Interviewer: The target is a HIT family protein from an unclassified Nitrobacter: MSEAWSLHPQLDNDAVGIGDLPLSRLLLSKDANYPWLILVPRRAGAVEIIDLDHDDRASLMTEIGEVCEALKDVTGCDKLNVAALGNQVPQLHVHIIARRNGDAAWPRPVWGAAPALEYDAAELEAFMGAIRRRTGFG

The starting minibinder is: MSEELLDDLAEALYYDLDFEEIEELNADDDGDIIEVTVRSGDPEELARLLEAILEFFADRGISVDFYLNFRSR

Folding the sequences together gives this model.
């Protein structure tokens, strides 16, 4: 178990913690334009997926699949985007984003597409609860 | 990324590994990001595809970012 791992301040600032899977911390982006989850493997020093050993890479892929399924089930989205685009925040993290026809960025990637919107507190709590139930956090 | 390398990836995914659901496989101009569009699939197939892409590049000592799209039905 890596005791030296900590969440990058930028991710901590931009997202809310949902819970920890066996490998990754699961976060929800604060931008309410999209249901937007982020997996952050809890491995100190990991910047790119190739920094993970083979077993950890397999674990990450399993978690990506599980989170994709949960997000699709909760949102009924038209499309999922899965991306690792870490040039600005070097800590390895994977975005999993539910997309709908006509959402704020459609059909483009979400980055830079629209000003971020804040979640309503009740909406945030309800969404996080739904995801937790589907991913086994209780 | 060279066109030749991207063609090799496409061949590996499409024919060698039987991923028939890929609609588009592209790289950005700088070649740092692999963009893959998948017609449809369940999350387990998506995870298997991603693993295959990353192993392809890892075997060659190449690091890439990725952006993967799949349509939900």
């Amino acid at each position: 178990m890596s005791e030296a791992w900590s969440l990058h301040p930028q991710l901590d600032n931009d997202a809310v913690g949902i819970g920890d899977l066996p490998l990754s911390r699961l976060l929800l982006s604060k931008d309410a334009n999209y249901p937007w989850l982020i997996l952050v493997p809890r491995r100190a020093g990991a910047v790119e997926i190739i920094d993970l050993d083979h077993d950890d890479r397999a674990s990450l892929m399993t978690e990506i699949g599980e989170v994709c399924e949960a997000l699709k089930d909760v949102t009924g989205c038209d499309k999922l985007n899965v991306a690792a685009l870490g040039n600005q925040v070097p800590q390895l993290h994977v975005h999993i984003i539910a997309r709908r026809n006509g959402d704020a960025a459609w059909p483009r990637p979400v980055w830079g597409a629209a000003p971020a919107l804040e979640y309503d507190a009740a909406e945030l709590e309800a969404f996080m609860g739904a995801i937790r139930r589907r991913t086994g956090f209780g | 990324m060279s066109e030749e390398l991207l063609d090799d990836l496409a061949e590996a995914l499409y024919y060698d590994l039987d991923f028939e659901e890929i609609e588009e496989l592209n790289a950005d101009d700088d070649g740092d990001i692999i963009e893959v569009t998948v017609r449809s699939g369940d999350p387990e197939e998506l995870a298997r595809l991603l693993e295959a892409i990353l192993e392809f590049f890892a075997d060659r000592g190449i690091s890439v970012d990725f952006y993967l799209n799949f349509r939900s039905r």

Designer: Every structure and binding outcome here is computed, not measured.

Interviewer: In the binder, does Ala47 to Pro with Tyr67 to His weaken or strengthen binding?

Designer: It weakens predicted binding, and no reliable pose emerges, so the starting design remains the parent. Ala47 only grazes target Met61, but Tyr67 hydrogen-bonds to target Asn81 and packs against Ala83, Pro109 and Trp111. A smaller histidine may cover that patch poorly, though the proline could also contribute.

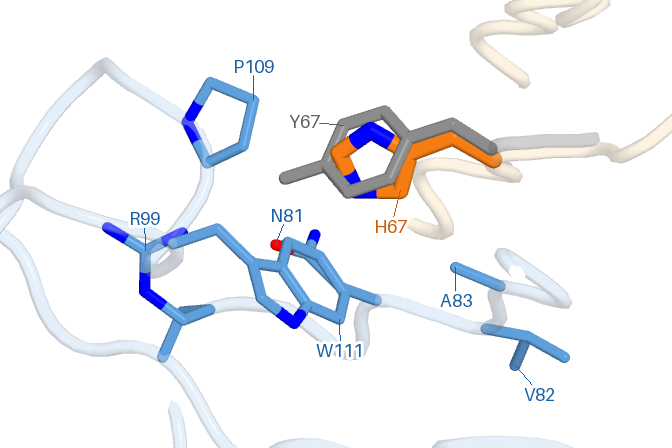
Tyr67 to His near target Asn81, Pro109 and Trp111, with the old side chain gray, the new one orange and target residues blue. Only one of the repeated predictions is pictured each time, with dashes for its possible hydrogen bonds; the text follows the consensus of the predictions, so the two can differ.

Interviewer: Is binding worse or better with Glu44 to Gln, Leu54 to Ile and Phe70 to Tyr?

Designer: Far better, by prediction, and this becomes the parent. Glu44 has no lasting contact, whereas Gln44 packs on target Gly65 and hydrogen-bonds to Glu69, plausibly because an amide escapes repulsion between acids. Ile54 keeps target Ile49 and Met61, Tyr70 keeps Leu80, and binder Leu50 shifts from target Met61 to Ile64. No single replacement can take the credit.

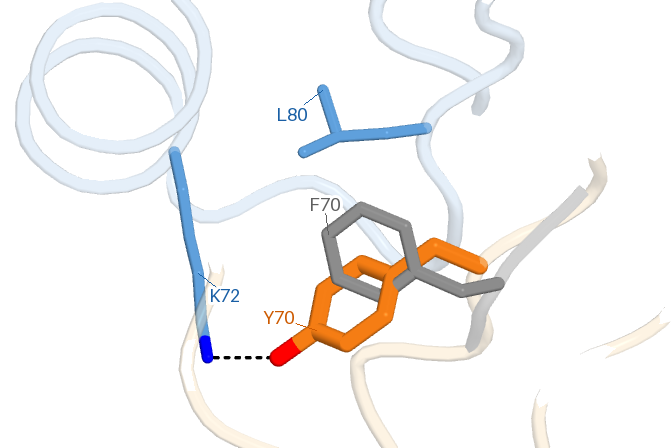
Phe70 to Tyr beside target Lys72 and Leu80.

Interviewer: Do Pro43 to Arg, Leu50 to Tyr and Tyr70 to Trp compromise recognition?

Designer: Yes, severely in the prediction, leaving the pose uncertain. In the parent, Pro43 rests on target Cys68, Glu69 and Lys72, Leu50 on Ile64 and Val82, and Tyr70 on Leu80. Each replacement is bulkier, so crowding is plausible.

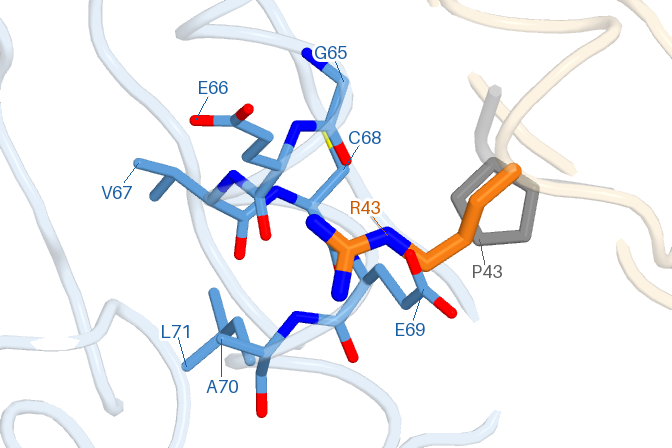
Pro43 to Arg, overlaid on the parent's pose, near target Cys68 and Glu69.

Interviewer: Is combining Ile62 to Glu, Leu68 to Gln and Tyr70 to Trp neutral for binding?

Designer: No, it's predicted to be very detrimental, with no dependable placement. Ile62 just brushes target Ile50, while Leu68 and Tyr70, on the binder's third strand, make backbone hydrogen bonds to target Val82 and Leu80. Added polarity or bulk may disturb this strand pairing.

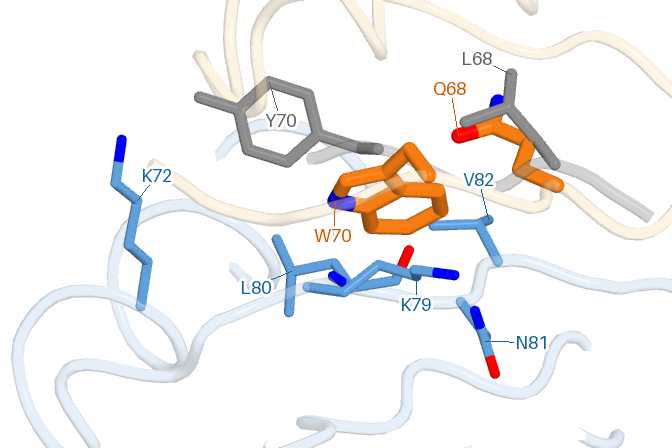
Tyr70 to Trp and Leu68 to Gln, overlaid on the parent's pose, near target Leu80 and Val82.

Interviewer: With Gln44 to Glu and Ser72 to Ala, does the candidate bind less or more avidly than the parent?

Designer: Less avidly, the prediction says. Restoring glutamate loses the contacts with target Gly65 and Glu69. Ala72, in the binder's tail, still touches target Lys72 but gives up serine's hydrogen bonds to the backbone of target Cys77 and Asp78. Either loss could matter.

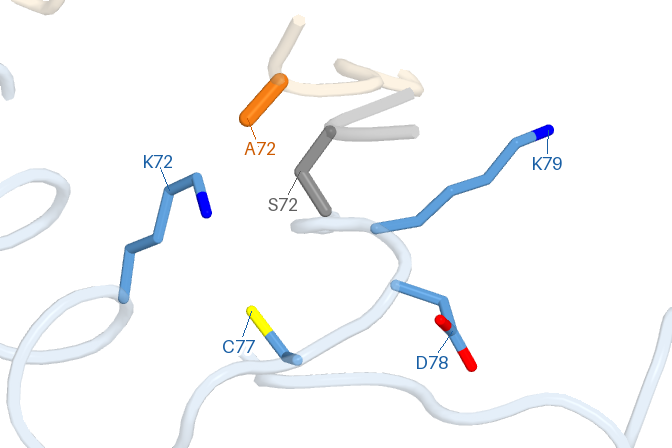
Ser72 to Ala near target Lys72, Cys77 and Asp78.

Interviewer: Does Gln44 to Lys with Asn69 to Leu weaken or strengthen binding?

Designer: It greatly weakens predicted binding. Lysine might seem suited to target Glu69, yet it finds no stable partner. On the pairing strand, leucine cannot reproduce Asn69's hydrogen bond to target Asn81 and only skims Lys79, Leu80 and Asn81.

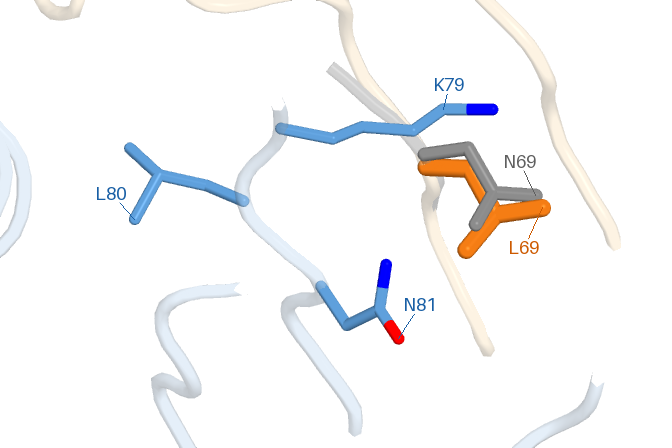
Asn69 to Leu opposite target Lys79, Leu80 and Asn81.

Interviewer: Is binding worse or better with Asp65 to Tyr and Tyr67 to Lys?

Designer: Much worse, as modelled, and the binder cannot be placed with confidence. Asp65 lies against target Ala84 and Leu85, where a ring may not fit. Lysine, meanwhile, puts a flexible, charged chain where Tyr67's flat ring meets target Pro109 and Trp111.

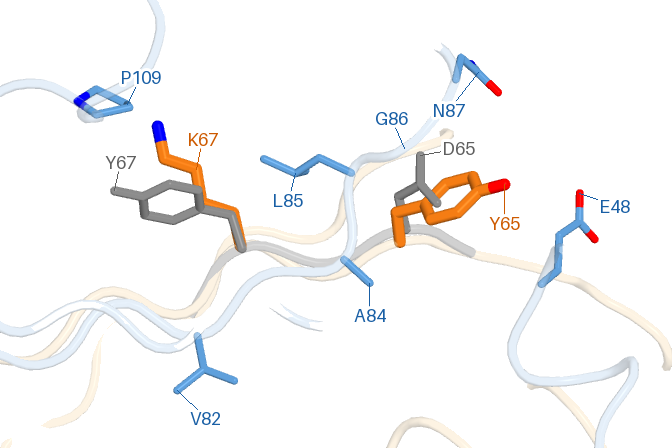
Tyr67 to Lys and Asp65 to Tyr, overlaid on the parent's pose, near target Ala84, Leu85 and Pro109.

Interviewer: Do Glu24 to Ser and Glu55 to Asp compromise recognition?

Designer: Yes, predicted recognition suffers, and the contacts don't explain why. Position 24, on the first strand, has no steady partner either way, and Asp55 keeps the salt bridge to target Arg57.

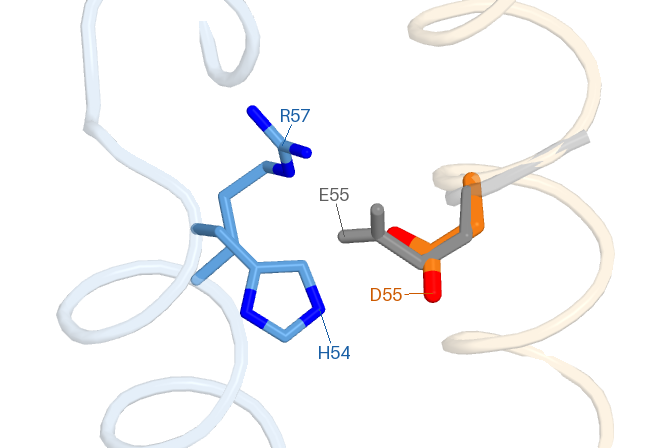
Glu55 to Asp near target His54 and Arg57.

Interviewer: Is Ala47 to Lys with Ile54 to Val a neutral change?

Designer: No, it's computed to be highly detrimental, without a trustworthy pose. Both lie on the second helix. Ala47 lightly touches target Met61 and Gly65, perhaps leaving little room for lysine, and valine shortens the side chain that reaches target Ile49 and Met61.

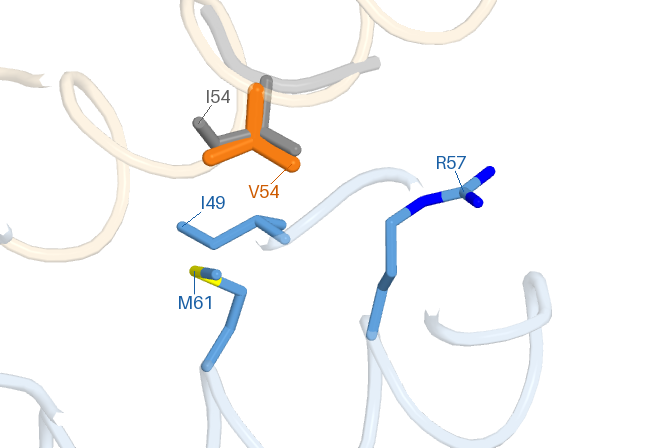
Ile54 to Val near target Ile49, Arg57 and Met61.

Interviewer: With Ser63 to Thr, Tyr67 to Phe and Tyr70 to Val, is binding less or more avid?

Designer: Far less avid in the prediction, with the pose unresolved. Phenylalanine lacks the hydroxyl for bonding to target Asn81, valine offers Leu80 less surface, and threonine adds a branch where Ser63 hydrogen-bonds to target Glu48. Their effects can't be separated.

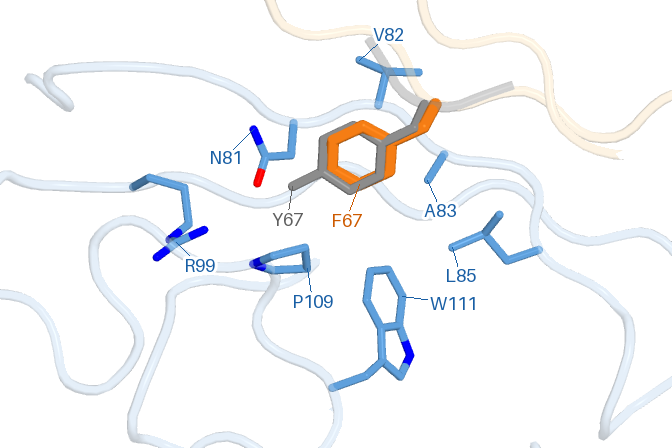
Tyr67 to Phe near target Asn81, Pro109 and Trp111.

Interviewer: Does Pro43 to Val with Glu55 to Asp weaken or strengthen binding?

Designer: It strengthens predicted binding, and both carry forward into a new parent. Val43 keeps proline's packing on target Cys68 and Glu69, though not Lys72, which binder Tyr70 now touches and Ser72 hydrogen-bonds to. Gln44 gains a bond to target Gly65's backbone, and Asp55 still pairs with Arg57. Since Asp55 also appears in a weaker candidate, the compact valine seems the likelier contributor, but it isn't isolated.

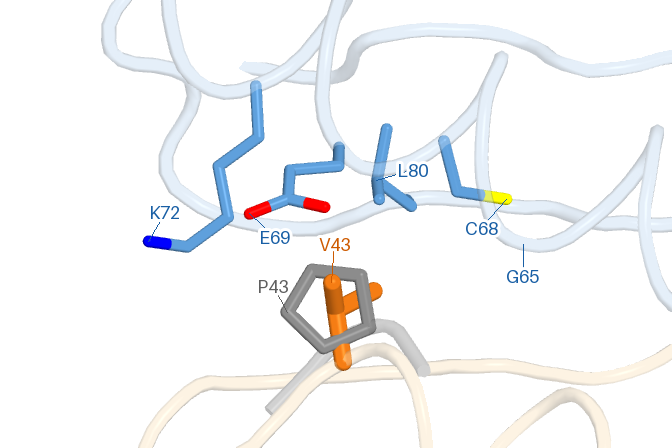
Pro43 to Val near target Cys68, Glu69 and Lys72.

Interviewer: Is binding worse or better with Ala47 to Pro and Glu51 to Met?

Designer: Better, as modelled, so this is the next parent. Glu51 touches only target Met61, while the flexible, nonpolar Met51 spreads across His54, Arg57, Ala58 and Met61. Pro47 settles against target Met61 and Gly65, which alanine only grazes. That packing apparently outweighs Gln44 losing its hydrogen bonds. Proline's acceptance here also points to His67 as the earlier problem, although the parent differs.

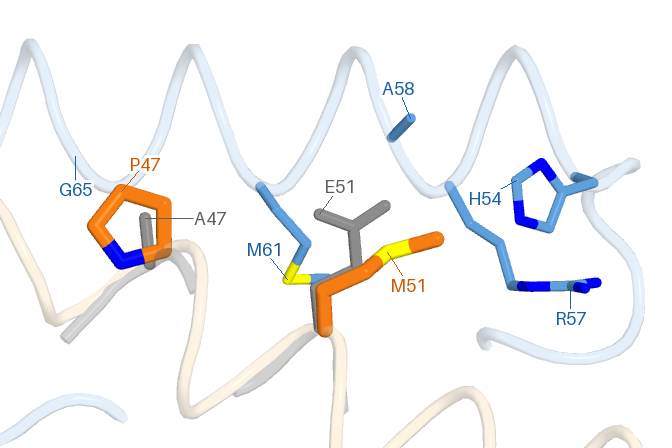
Glu51 to Met and Ala47 to Pro along target His54, Arg57, Ala58, Met61 and Gly65.

Interviewer: Do Ile33 to His and Leu68 to Ala compromise recognition?

Designer: No, predicted recognition is essentially unaffected, and the parent stays. His33, on the second strand, still packs on target Leu85, and Ala68 keeps both the packing and the backbone bond with target Val82. That bond needs no large side chain, which may explain the tolerance.

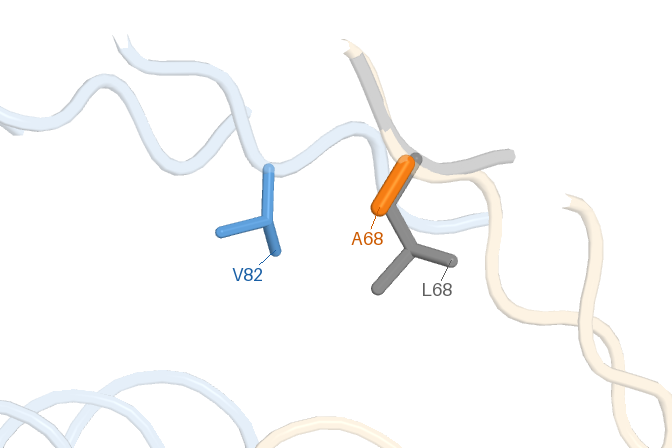
Leu68 to Ala opposite target Val82.

Interviewer: Is Leu46 to Gln with Met51 to Gln neutral?

Designer: No, it's expected to be strongly detrimental, and no convincing complex forms. Leu46 packs on target Cys68, and Met51 covers the helix around Ala58 and Met61. Polar amides probably suit these nonpolar contacts poorly.

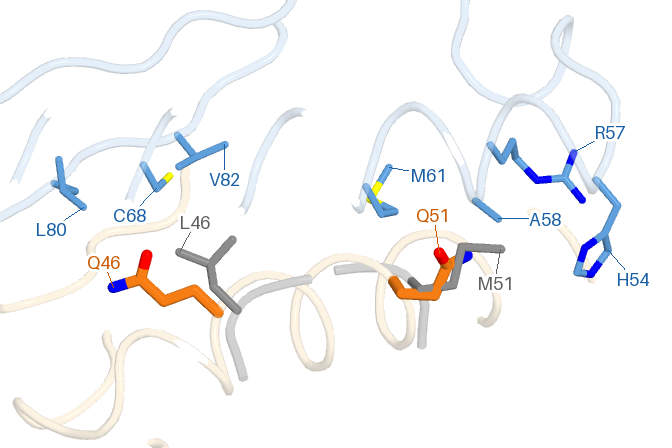
Met51 to Gln and Leu46 to Gln near target Ala58, Met61 and Cys68.

Interviewer: Does a candidate with Asp65 to Phe and Leu68 to Tyr bind less or more avidly?

Designer: Much less avidly, by prediction, with its position in doubt. Phenylalanine cannot supply Asp65's hydrogen bond to target Gly86's backbone. Tyrosine may crowd target Val82, where both leucine and alanine fit.

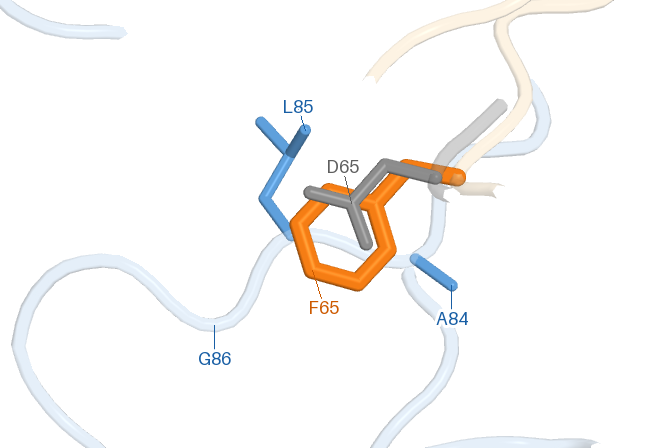
Asp65 to Phe near target Ala84, Leu85 and Gly86.

Interviewer: Does Phe66 to Leu with Tyr67 to Trp weaken or strengthen binding?

Designer: It weakens modelled binding sharply. Leu66 keeps the backbone bond to target Ala84 but loses phenylalanine's packing on Ile49, Val82, Ala83 and Ala84. Trp67 retains tyrosine's packing and adds target Leu85, yet drops the hydrogen bond to Asn81. Binder Asn69 also loses its bond to target Lys79.

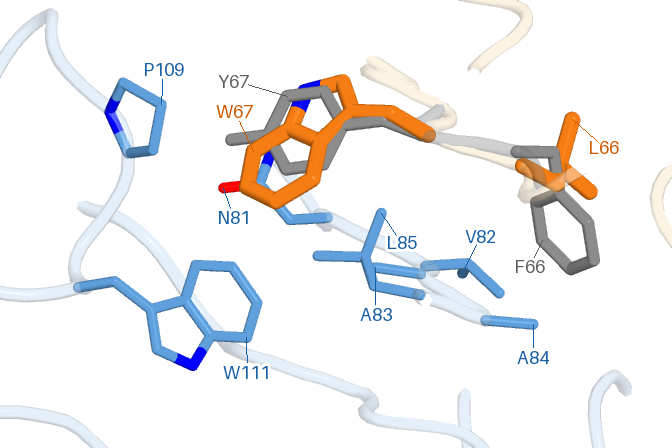
Tyr67 to Trp and Phe66 to Leu near target Asn81, Ala84, Pro109 and Trp111.

Interviewer: Is binding worse or better with Gln44 to Asp and Ile54 to Thr?

Designer: Far worse, according to the prediction. Gln44 by now scarcely touches target Glu69, but aspartate sets a like charge beside it. Thr54 keeps target Ile49 and adds Met61, yet brings a hydroxyl into greasy surroundings. Either could be costly.

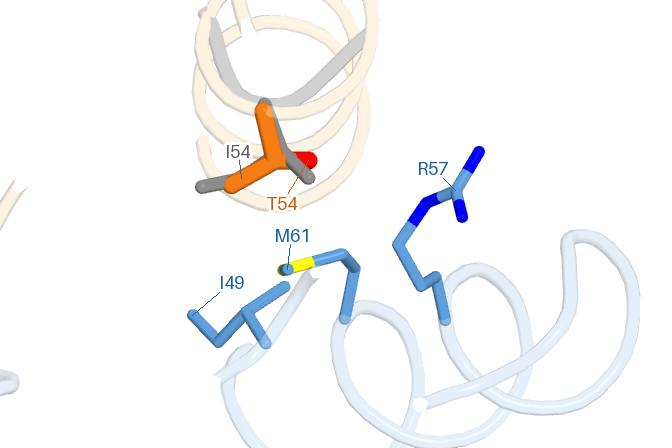
Ile54 to Thr near target Ile49, Arg57 and Met61.

Interviewer: Do Phe66 to Leu and Asn69 to Leu compromise recognition?

Designer: Yes, predicted recognition is badly compromised. Leu66 again keeps only its backbone bond to target Ala84. Leu69 touches target Lys79 but forfeits asparagine's hydrogen bonds to Lys79 and Asn81, and binder Tyr67 loses target Trp111. Both replacements appear in other much weaker candidates, though never alone.

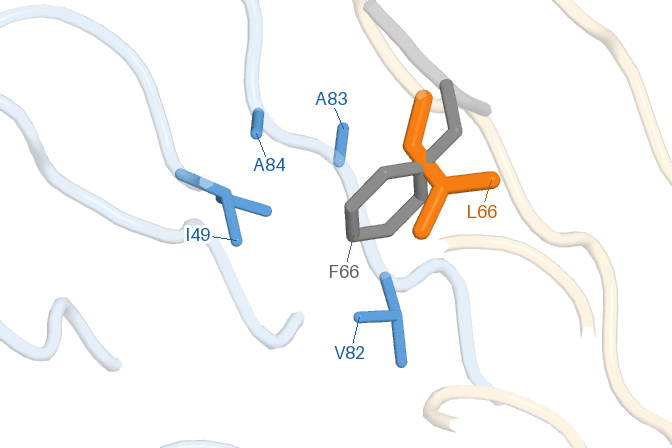
Phe66 to Leu near target Ile49, Val82, Ala83 and Ala84.

Interviewer: Which design is best overall?

Designer: The parent carrying Val43, Gln44, Pro47, Met51, Ile54, Asp55 and Tyr70, which has a confidently modelled interface and is predicted to bind far better than the start: MSEELLDDLAEALYYDLDFEEIEELNADDDGDIIEVTVRSGDVQELPRLLMAIIDFFADRGISVDFYLNYRSR

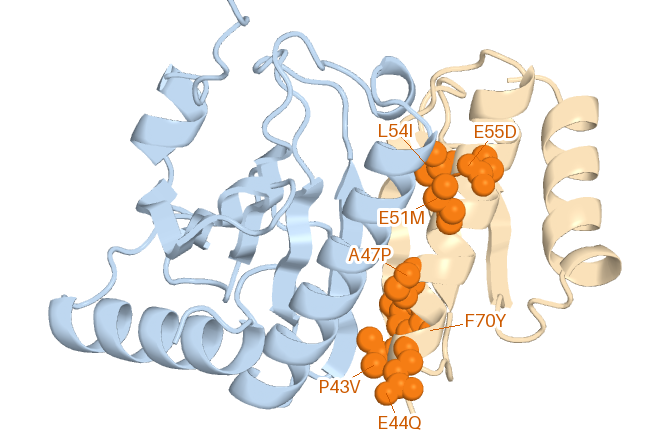
The final complex, with the target pale blue, the binder pale orange and side chains that differ from the start as orange spheres.

Interviewer: What does this target want from a binder?

Designer: The predictions favor a strand paired backbone to backbone with target Leu80, Val82 and Ala84. Along it they favor binder Phe66 for nonpolar packing, Tyr67 for both its ring and its bond to target Asn81, Asp65 and Asn69 as small hydrogen-bonding groups, and Tyr70 opposite target Leu80. Position 68 accepts leucine or alanine, and the flanking Ser63 and Ser72 bond to target Glu48 and Lys72.

They also favor a nonpolar helix face against the target's helices, with compact Val43 and Pro47, aliphatic Leu46, Leu50 and Ile54, and a long Met51. Uncharged glutamine is preferred at 44, near target Glu69.

Because the replacements come in groups, the cautions are inferences. The predictions argue against a charge at 44, long charged chains at 43 or 47, polar groups at 46, 51 or 54, shrinking 54 or 66, rings at 50, 65 or 68, tryptophan at 70, and giving up the hydrogen bonds of Tyr67 and Asn69.